# Minibinder mutants against a Hymenobacter HxlR-type protein

The target was an HTH hxlR-type domain-containing protein from Hymenobacter.

Target sequence: MTNSDLTSCAQTMHALRHALLVVNGKWKLQIIVALQTGTRHFRGLERSVPGISTKVLAKELKELEAHQFIVRTVSPGPPVVVDYQLLPYARSLDPVIEVLEAWGLQHQQRLDSLSGLPTHVRLP

Starting binder sequence: MSAYQYHRQLVEENGDLVAGYFDAPPRDEEERRRRRRALRAYLRSLPEEAREALAGMPLYRDLLLN

The two are predicted to dock like this:
Amino acid sequence: MTNSDLTSCAQTMHALRHALLVVNGKWKLQIIVALQTGTRHFRGLERSVPGISTKVLAKELKELEAHQFIVRTVSPGPPVVVDYQLLPYARSLDPVIEVLEAWGLQHQQRLDSLSGLPTHVRLP
Amino acid sequence: MSAYQYHRQLVEENGDLVAGYFDAPPRDEEERRRRRRALRAYLRSLPEEAREALAGMPLYRDLLLN
Repeated sequence: MTNSDLTSCAQTMHALRHALLVVNGKWKLQIIVALQTGTRHFRGLERSVPGISTKVLAKELKELEAHQFIVRTVSPGPPVVVDYQLLPYARSLDPVIEVLEAWGLQHQQRLDSLSGLPTHVRLP
Repeated sequence: MSAYQYHRQLVEENGDLVAGYFDAPPRDEEERRRRRRALRAYLRSLPEEAREALAGMPLYRDLLLN
């Protein structure tokens, strides 16, 4: 194994780490998809992403903003209006979402096939 | 086509219809209900493959199944 091969492996690990900073967890990509429909308000996003708590949604939106996938706009009131909108860079996630969807469906089907096993053998 | 690909096609080709329902603020419930019916009717007119795929997405499940 050459030094070039070792450098390439390290670059792969660094690239994967950067990707996971954005797609980590189960919520960020779902929020991106919800925003694609034109939903802009916190309550609308809350309704569009089943199971997300108010606290978690606020945290995920701050992280998406920090990574410059969305912009948060505050219009002073009364009433104060807060909007969340996708930045054009968010379209770069399209192929990532497609691959994750395909793999996730395949993985879920594998888990469903294992559901016939005794309870203490089940995978997480 | 995957569910996400149908979703992207829907948003890109029917953006006003989609945004009319999802972005509609709670200021006119009669208009909101009209937009829901319009989007639901459009979704139900799609080929079976597209309807089945989109029904897997939480965003569209209620519109297609109820």

All structures and binding changes described here were computed predictions, not laboratory measurements.

## H7F

For the H7F mutant, predicted affinity fell far below that of the template (the best design so far, here the starting binder). His7, in the binder's first helix, had rested against target Val33 and hydrogen-bonded to Gln36. The mutant could not be placed reliably, perhaps because phenylalanine lacks the ring nitrogens needed for that bond.

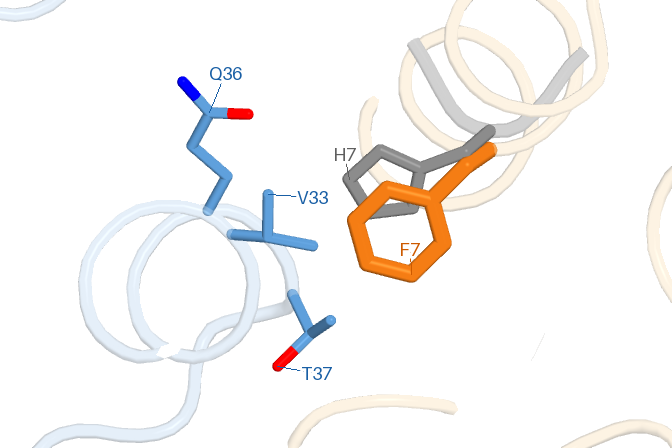
H7F beside target Val33, Gln36 and Thr37, with the old side chain gray, the new one orange and target residues blue. These views use one predicted model apiece and draw its polar contacts as dashes; a bond that most other predictions lack is treated as absent in the text.

## D23Y/Y60W

The verdict on D23Y/Y60W was much poorer predicted binding. Binder Asp23, in helix 2, had formed a salt bridge with target Arg40, while binder Tyr60, in helix 5, only grazed target Thr37. No dependable pose emerged, and either the lost charge or the added bulk could have been responsible.

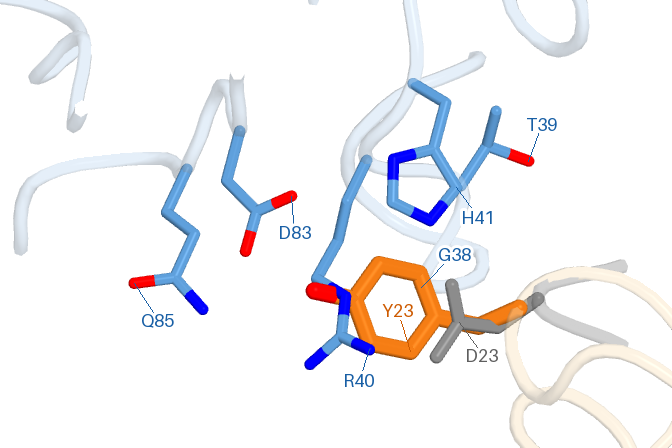
D23Y overlaid on the template pose, near target Thr39, Arg40 and His41.

## Y4F

Compared with the template, Y4F produced far looser modelled binding. In helix 1, binder Tyr4 had lain against target Val33, Gln36, Asp94, Ile97 and Glu98, hydrogen-bonding to Gln36 and Asp94. Phenylalanine kept most of the packing and the backbone bond to target Glu101, but lost both side-chain bonds. Binder Arg8 and Glu12 also lost contacts with target Arg91, as did binder Asp23 its packing against target Arg40. The hydroxyl therefore seemed to help seat the whole binder.

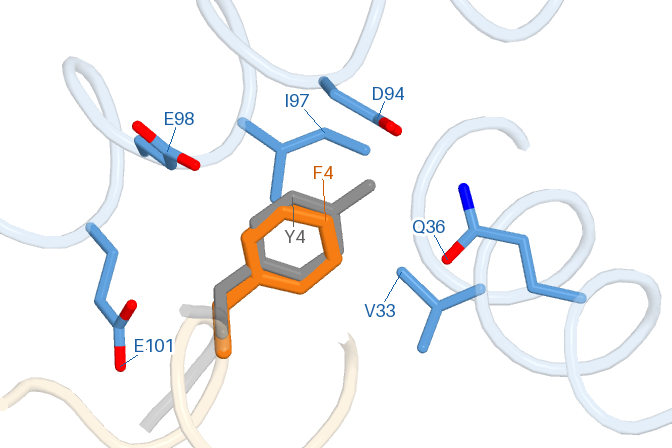
Y4F among target Val33, Gln36, Asp94, Ile97, Glu98 and Glu101.

## Y4S

Y4S rendered the binder much less potent in predicted binding, with no clear placement on the target. Serine retained a hydroxyl, but was probably too short to reach target Gln36 and Asp94 or to cover Val33 and Ile97 as the ring had.

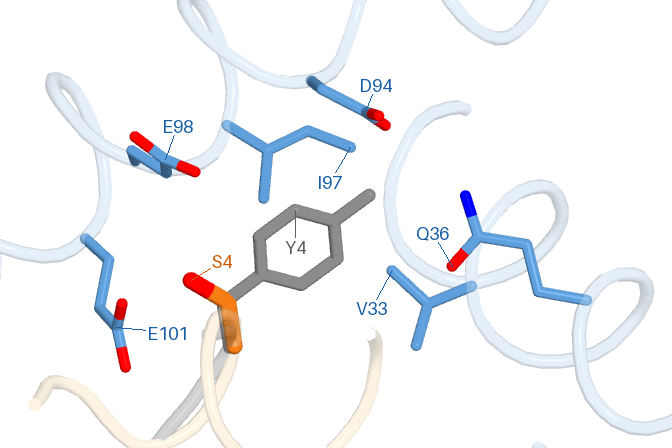
Y4S overlaid on the template pose, near target Val33, Gln36, Asp94 and Ile97.

## A3N/H7Q

Carrying A3N/H7Q, the binder was expected to be far weaker than the template. Binder Ala3 had bonded to target Glu101 through its backbone, which asparagine could also do, and glutamine could in principle replace the bond from binder His7 to target Gln36. The pose nevertheless became uncertain. Losing either the helix-favoring alanine or the flat histidine ring may have mattered.

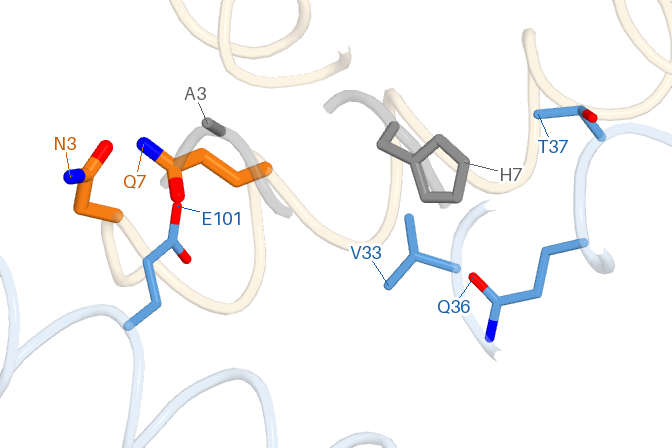
A3N/H7Q overlaid on the template pose, near target Val33, Gln36, Thr37 and Glu101.

## V18I

The modelled grip of the V18I mutant loosened sharply. Binder Val18, in helix 2, had sat against target Thr37, and isoleucine added only a methylene group. Crowding was a possible cause, but without a trustworthy pose the contacts did not explain so large a loss.

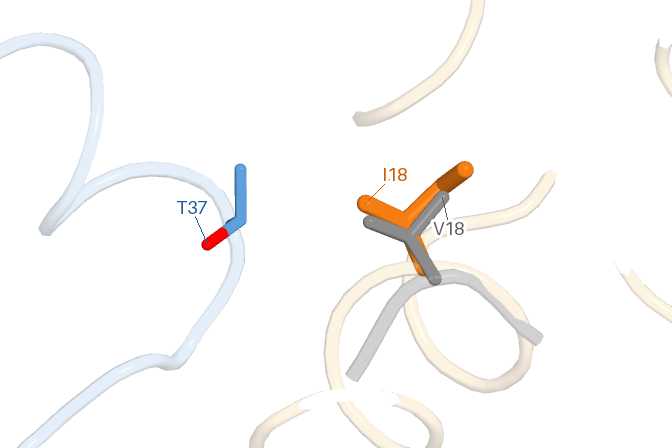
V18I overlaid on the template pose, beside target Thr37.

## H7Y/L59R

For the H7Y/L59R mutant, computed affinity declined steeply, and no convincing complex formed. Binder Leu59, in helix 5, had covered an uncharged patch of target Val33, Ala34, Thr37 and Ser48. Arginine may have buried a charge there, or tyrosine may have been too long for the His7 site. The two effects could not be separated.

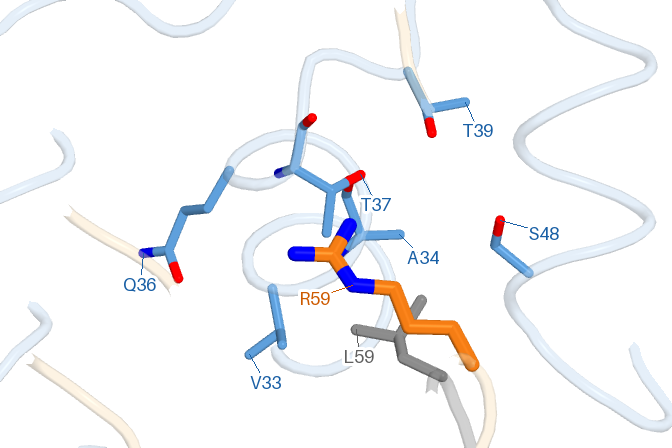
L59R overlaid on the template pose, near target Val33, Ala34, Thr37 and Ser48.

## V18M/D23G

The bottom line on V18M/D23G was much poorer predicted binding, with an unresolved pose. Methionine lengthened the side chain facing target Thr37, while glycine removed the carboxylate paired with target Arg40 and may have made binder helix 2 more flexible. Neither mutation could be blamed alone.

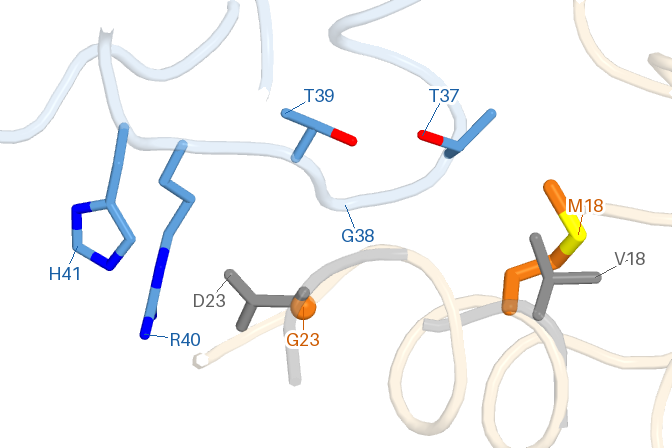
V18M/D23G overlaid on the template pose, near target Thr37, Gly38, Arg40 and His41.

## S2E

Relative to the template, S2E gave far looser computed binding and no reliable placement. Binder Ser2, in the loop before helix 1, had hydrogen-bonded to target Glu101. Glutamate replaced that small donor with a negative charge, which target Glu101 and nearby Glu98 probably repelled.

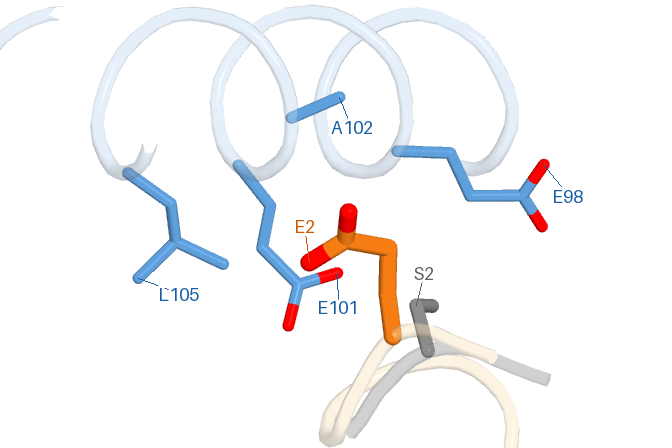
S2E overlaid on the template pose, near target Glu98, Glu101, Ala102 and Leu105.

## L59E

L59E left the binder far less potent in modelled binding, and its position on the target was uncertain. Leucine had offered a nonpolar surface to target Val33 and Ala34. A carboxylate there would probably have had to shed water without gaining a positive partner.

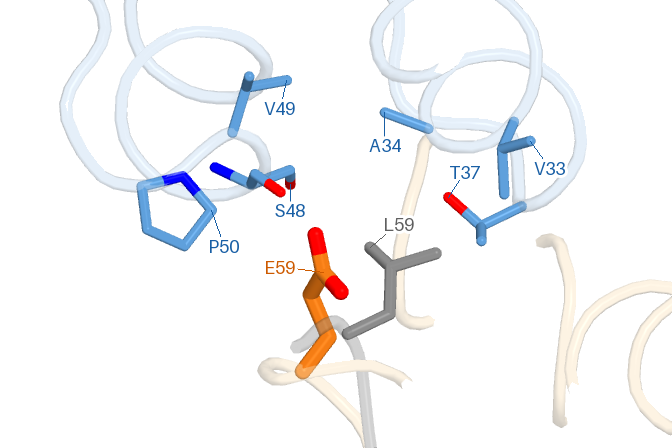
L59E overlaid on the template pose, near target Val33, Ala34, Thr37 and Ser48.

## L59S

With L59S, the binder was predicted to be much weaker than the template, again without a settled pose. Serine is neutral, so charge alone could not account for the losses at this position. Its short polar side chain probably left the patch between target Ala34 and Ser48 unfilled.

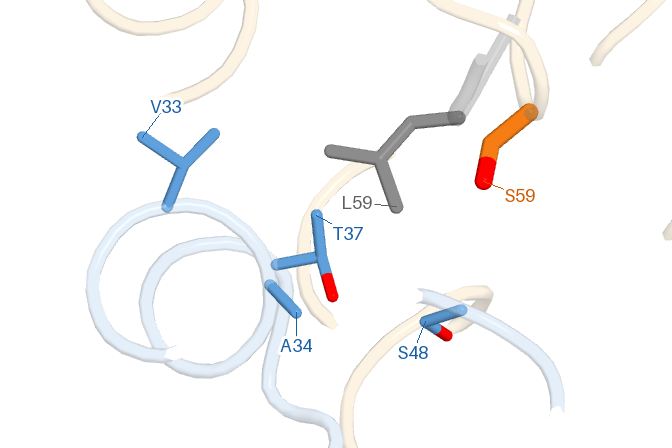
L59S overlaid on the template pose, near target Val33, Ala34, Thr37 and Ser48.

## R8Q

The predicted grip of the R8Q mutant slackened greatly, leaving no dependable pose. Binder Arg8, in helix 1, had hydrogen-bonded to target Gln36 and formed a salt bridge with Asp94, despite lying close to the target's positive Arg91. Glutamine removed that repulsion, but the salt bridge and arginine's reach apparently mattered more.

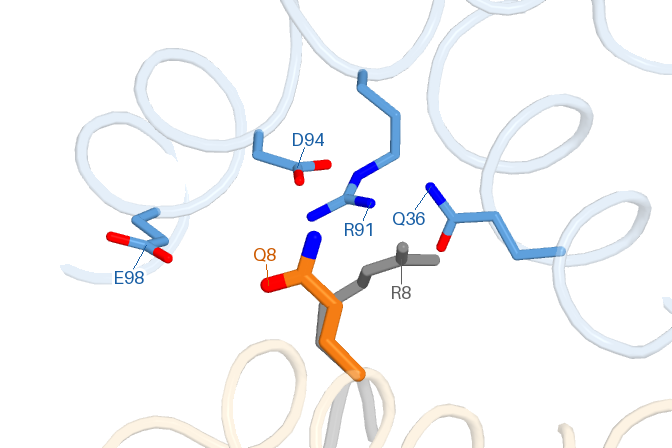
R8Q overlaid on the template pose, near target Gln36, Arg91, Asp94 and Glu98.

## L59M

For the L59M mutant, predicted affinity improved greatly, and it replaced the starting binder as the template. Methionine still touched target Ala34 and Ser48 but gave up leucine's contacts with Val33 and Thr37.

The gains lay elsewhere. Binder His7 added a hydrogen bond to the backbone of target Val33, and binder Val11 and Ala19 settled against target Thr37 and Gly38, respectively. Meanwhile, binder Arg8 and Glu12 lost their packing and salt bridge with target Arg91, and binder Phe22 left target Thr37. Being nonpolar but unbranched and flexible, methionine may have let the neighboring helices fit more closely.

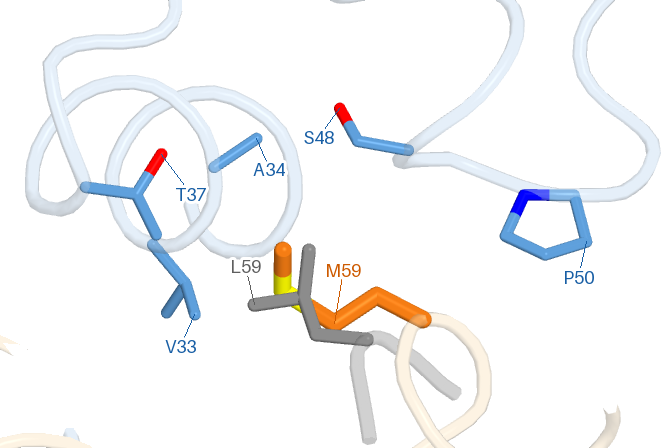
L59M among target Val33, Ala34, Thr37, Ser48 and Pro50.

## H7L on the L59M template

The result for H7L was much poorer computed binding, with no credible pose. In this template, binder His7 had bonded to both target Gln36 and the Val33 backbone, and a leucine side chain could do neither. Together with H7F, this suggested that nonpolar contact alone was insufficient here.

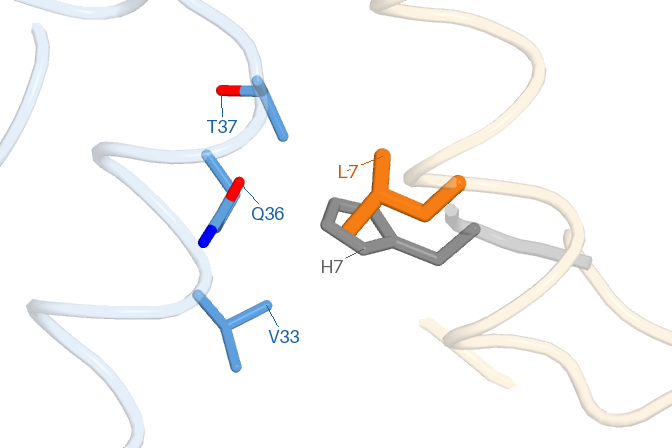
H7L beside target Val33, Gln36 and Thr37.

## Y4F on the L59M template

Set against the L59M template, Y4F again produced far looser predicted binding. Phenylalanine retained only the contacts with target Val33 and Ile97. The hydrogen bonds to target Gln36, Asp94 and Glu101 disappeared, and binder His7 also lost its bond to Gln36. The tyrosine hydroxyl thus appeared to support a wider polar network in both backgrounds.

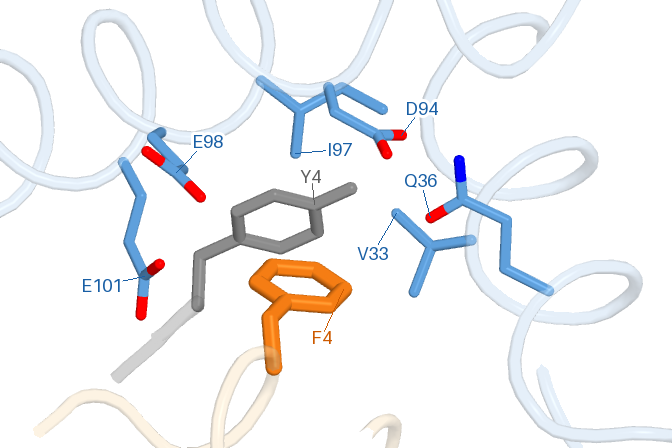
Y4F among target Val33, Gln36, Asp94, Ile97, Glu98 and Glu101.

## D16E/R36E on the L59M template

D16E/R36E rendered the binder more potent in predicted binding, and both mutations were kept. Binder residue 16, in helix 2, only brushed target Thr37 before and after, and binder residue 36, in helix 3, had no consistent target contact in either form.

Elsewhere, binder Tyr21 gained backbone and side-chain hydrogen bonds to target Arg47, while binder Ala24 lost its backbone bond to that residue. Binder Met59 also reached target Thr37. The mutated residues' own contacts did not explain the gain. A more negative binder may have suited target Arg47, but neither mutation was tested alone.

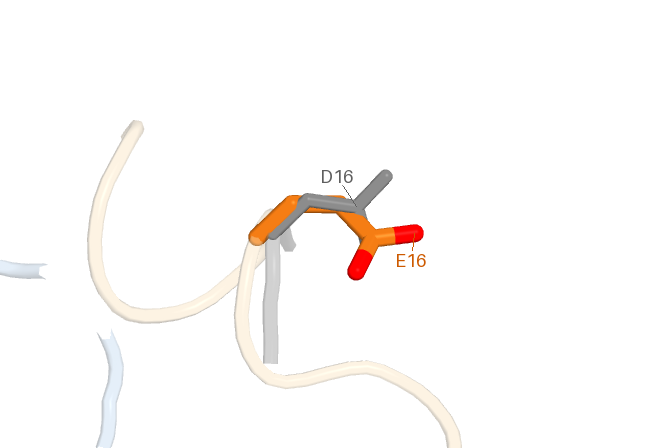
D16E, with no target residue close enough to be drawn.

## D16E/R36E/L59M and what the target favored

The best design overall carried D16E/R36E/L59M. It was predicted to bind far better than the starting binder, and its interface was modelled with confidence.

Final binder sequence: MSAYQYHRQLVEENGELVAGYFDAPPRDEEERRRRERALRAYLRSLPEEAREALAGMPMYRDLLLN

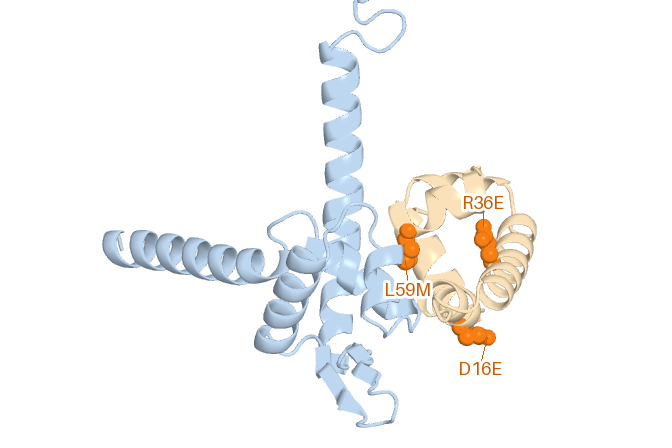
The whole final complex, with the target pale blue, the binder pale orange and the D16E/R36E/L59M side chains as orange spheres.

The predictions favored precise polar contacts from binder helix 1: tyrosine at position 4 to bridge target Gln36 and Asp94, histidine at 7 to bond with target Val33 and Gln36, and arginine at 8 to pair with target Asp94. They also preferred the small donor serine to glutamate at position 2, compact valine to isoleucine at 18, and flexible, nonpolar methionine at 59, against target Ala34, Thr37 and Ser48. In the final model, binder Tyr21 and Phe22 engaged target Arg47, and binder Asp23 bonded to the backbone of target Arg40 and His41, although no single mutant isolated these roles.

The changes to avoid, by these predictions, were removing hydrogen-bonding groups at binder positions 4 and 7, shrinking residue 4, neutralizing residue 8, enlarging residue 18, placing an acid at position 2, and putting a charged or small polar side chain at 59.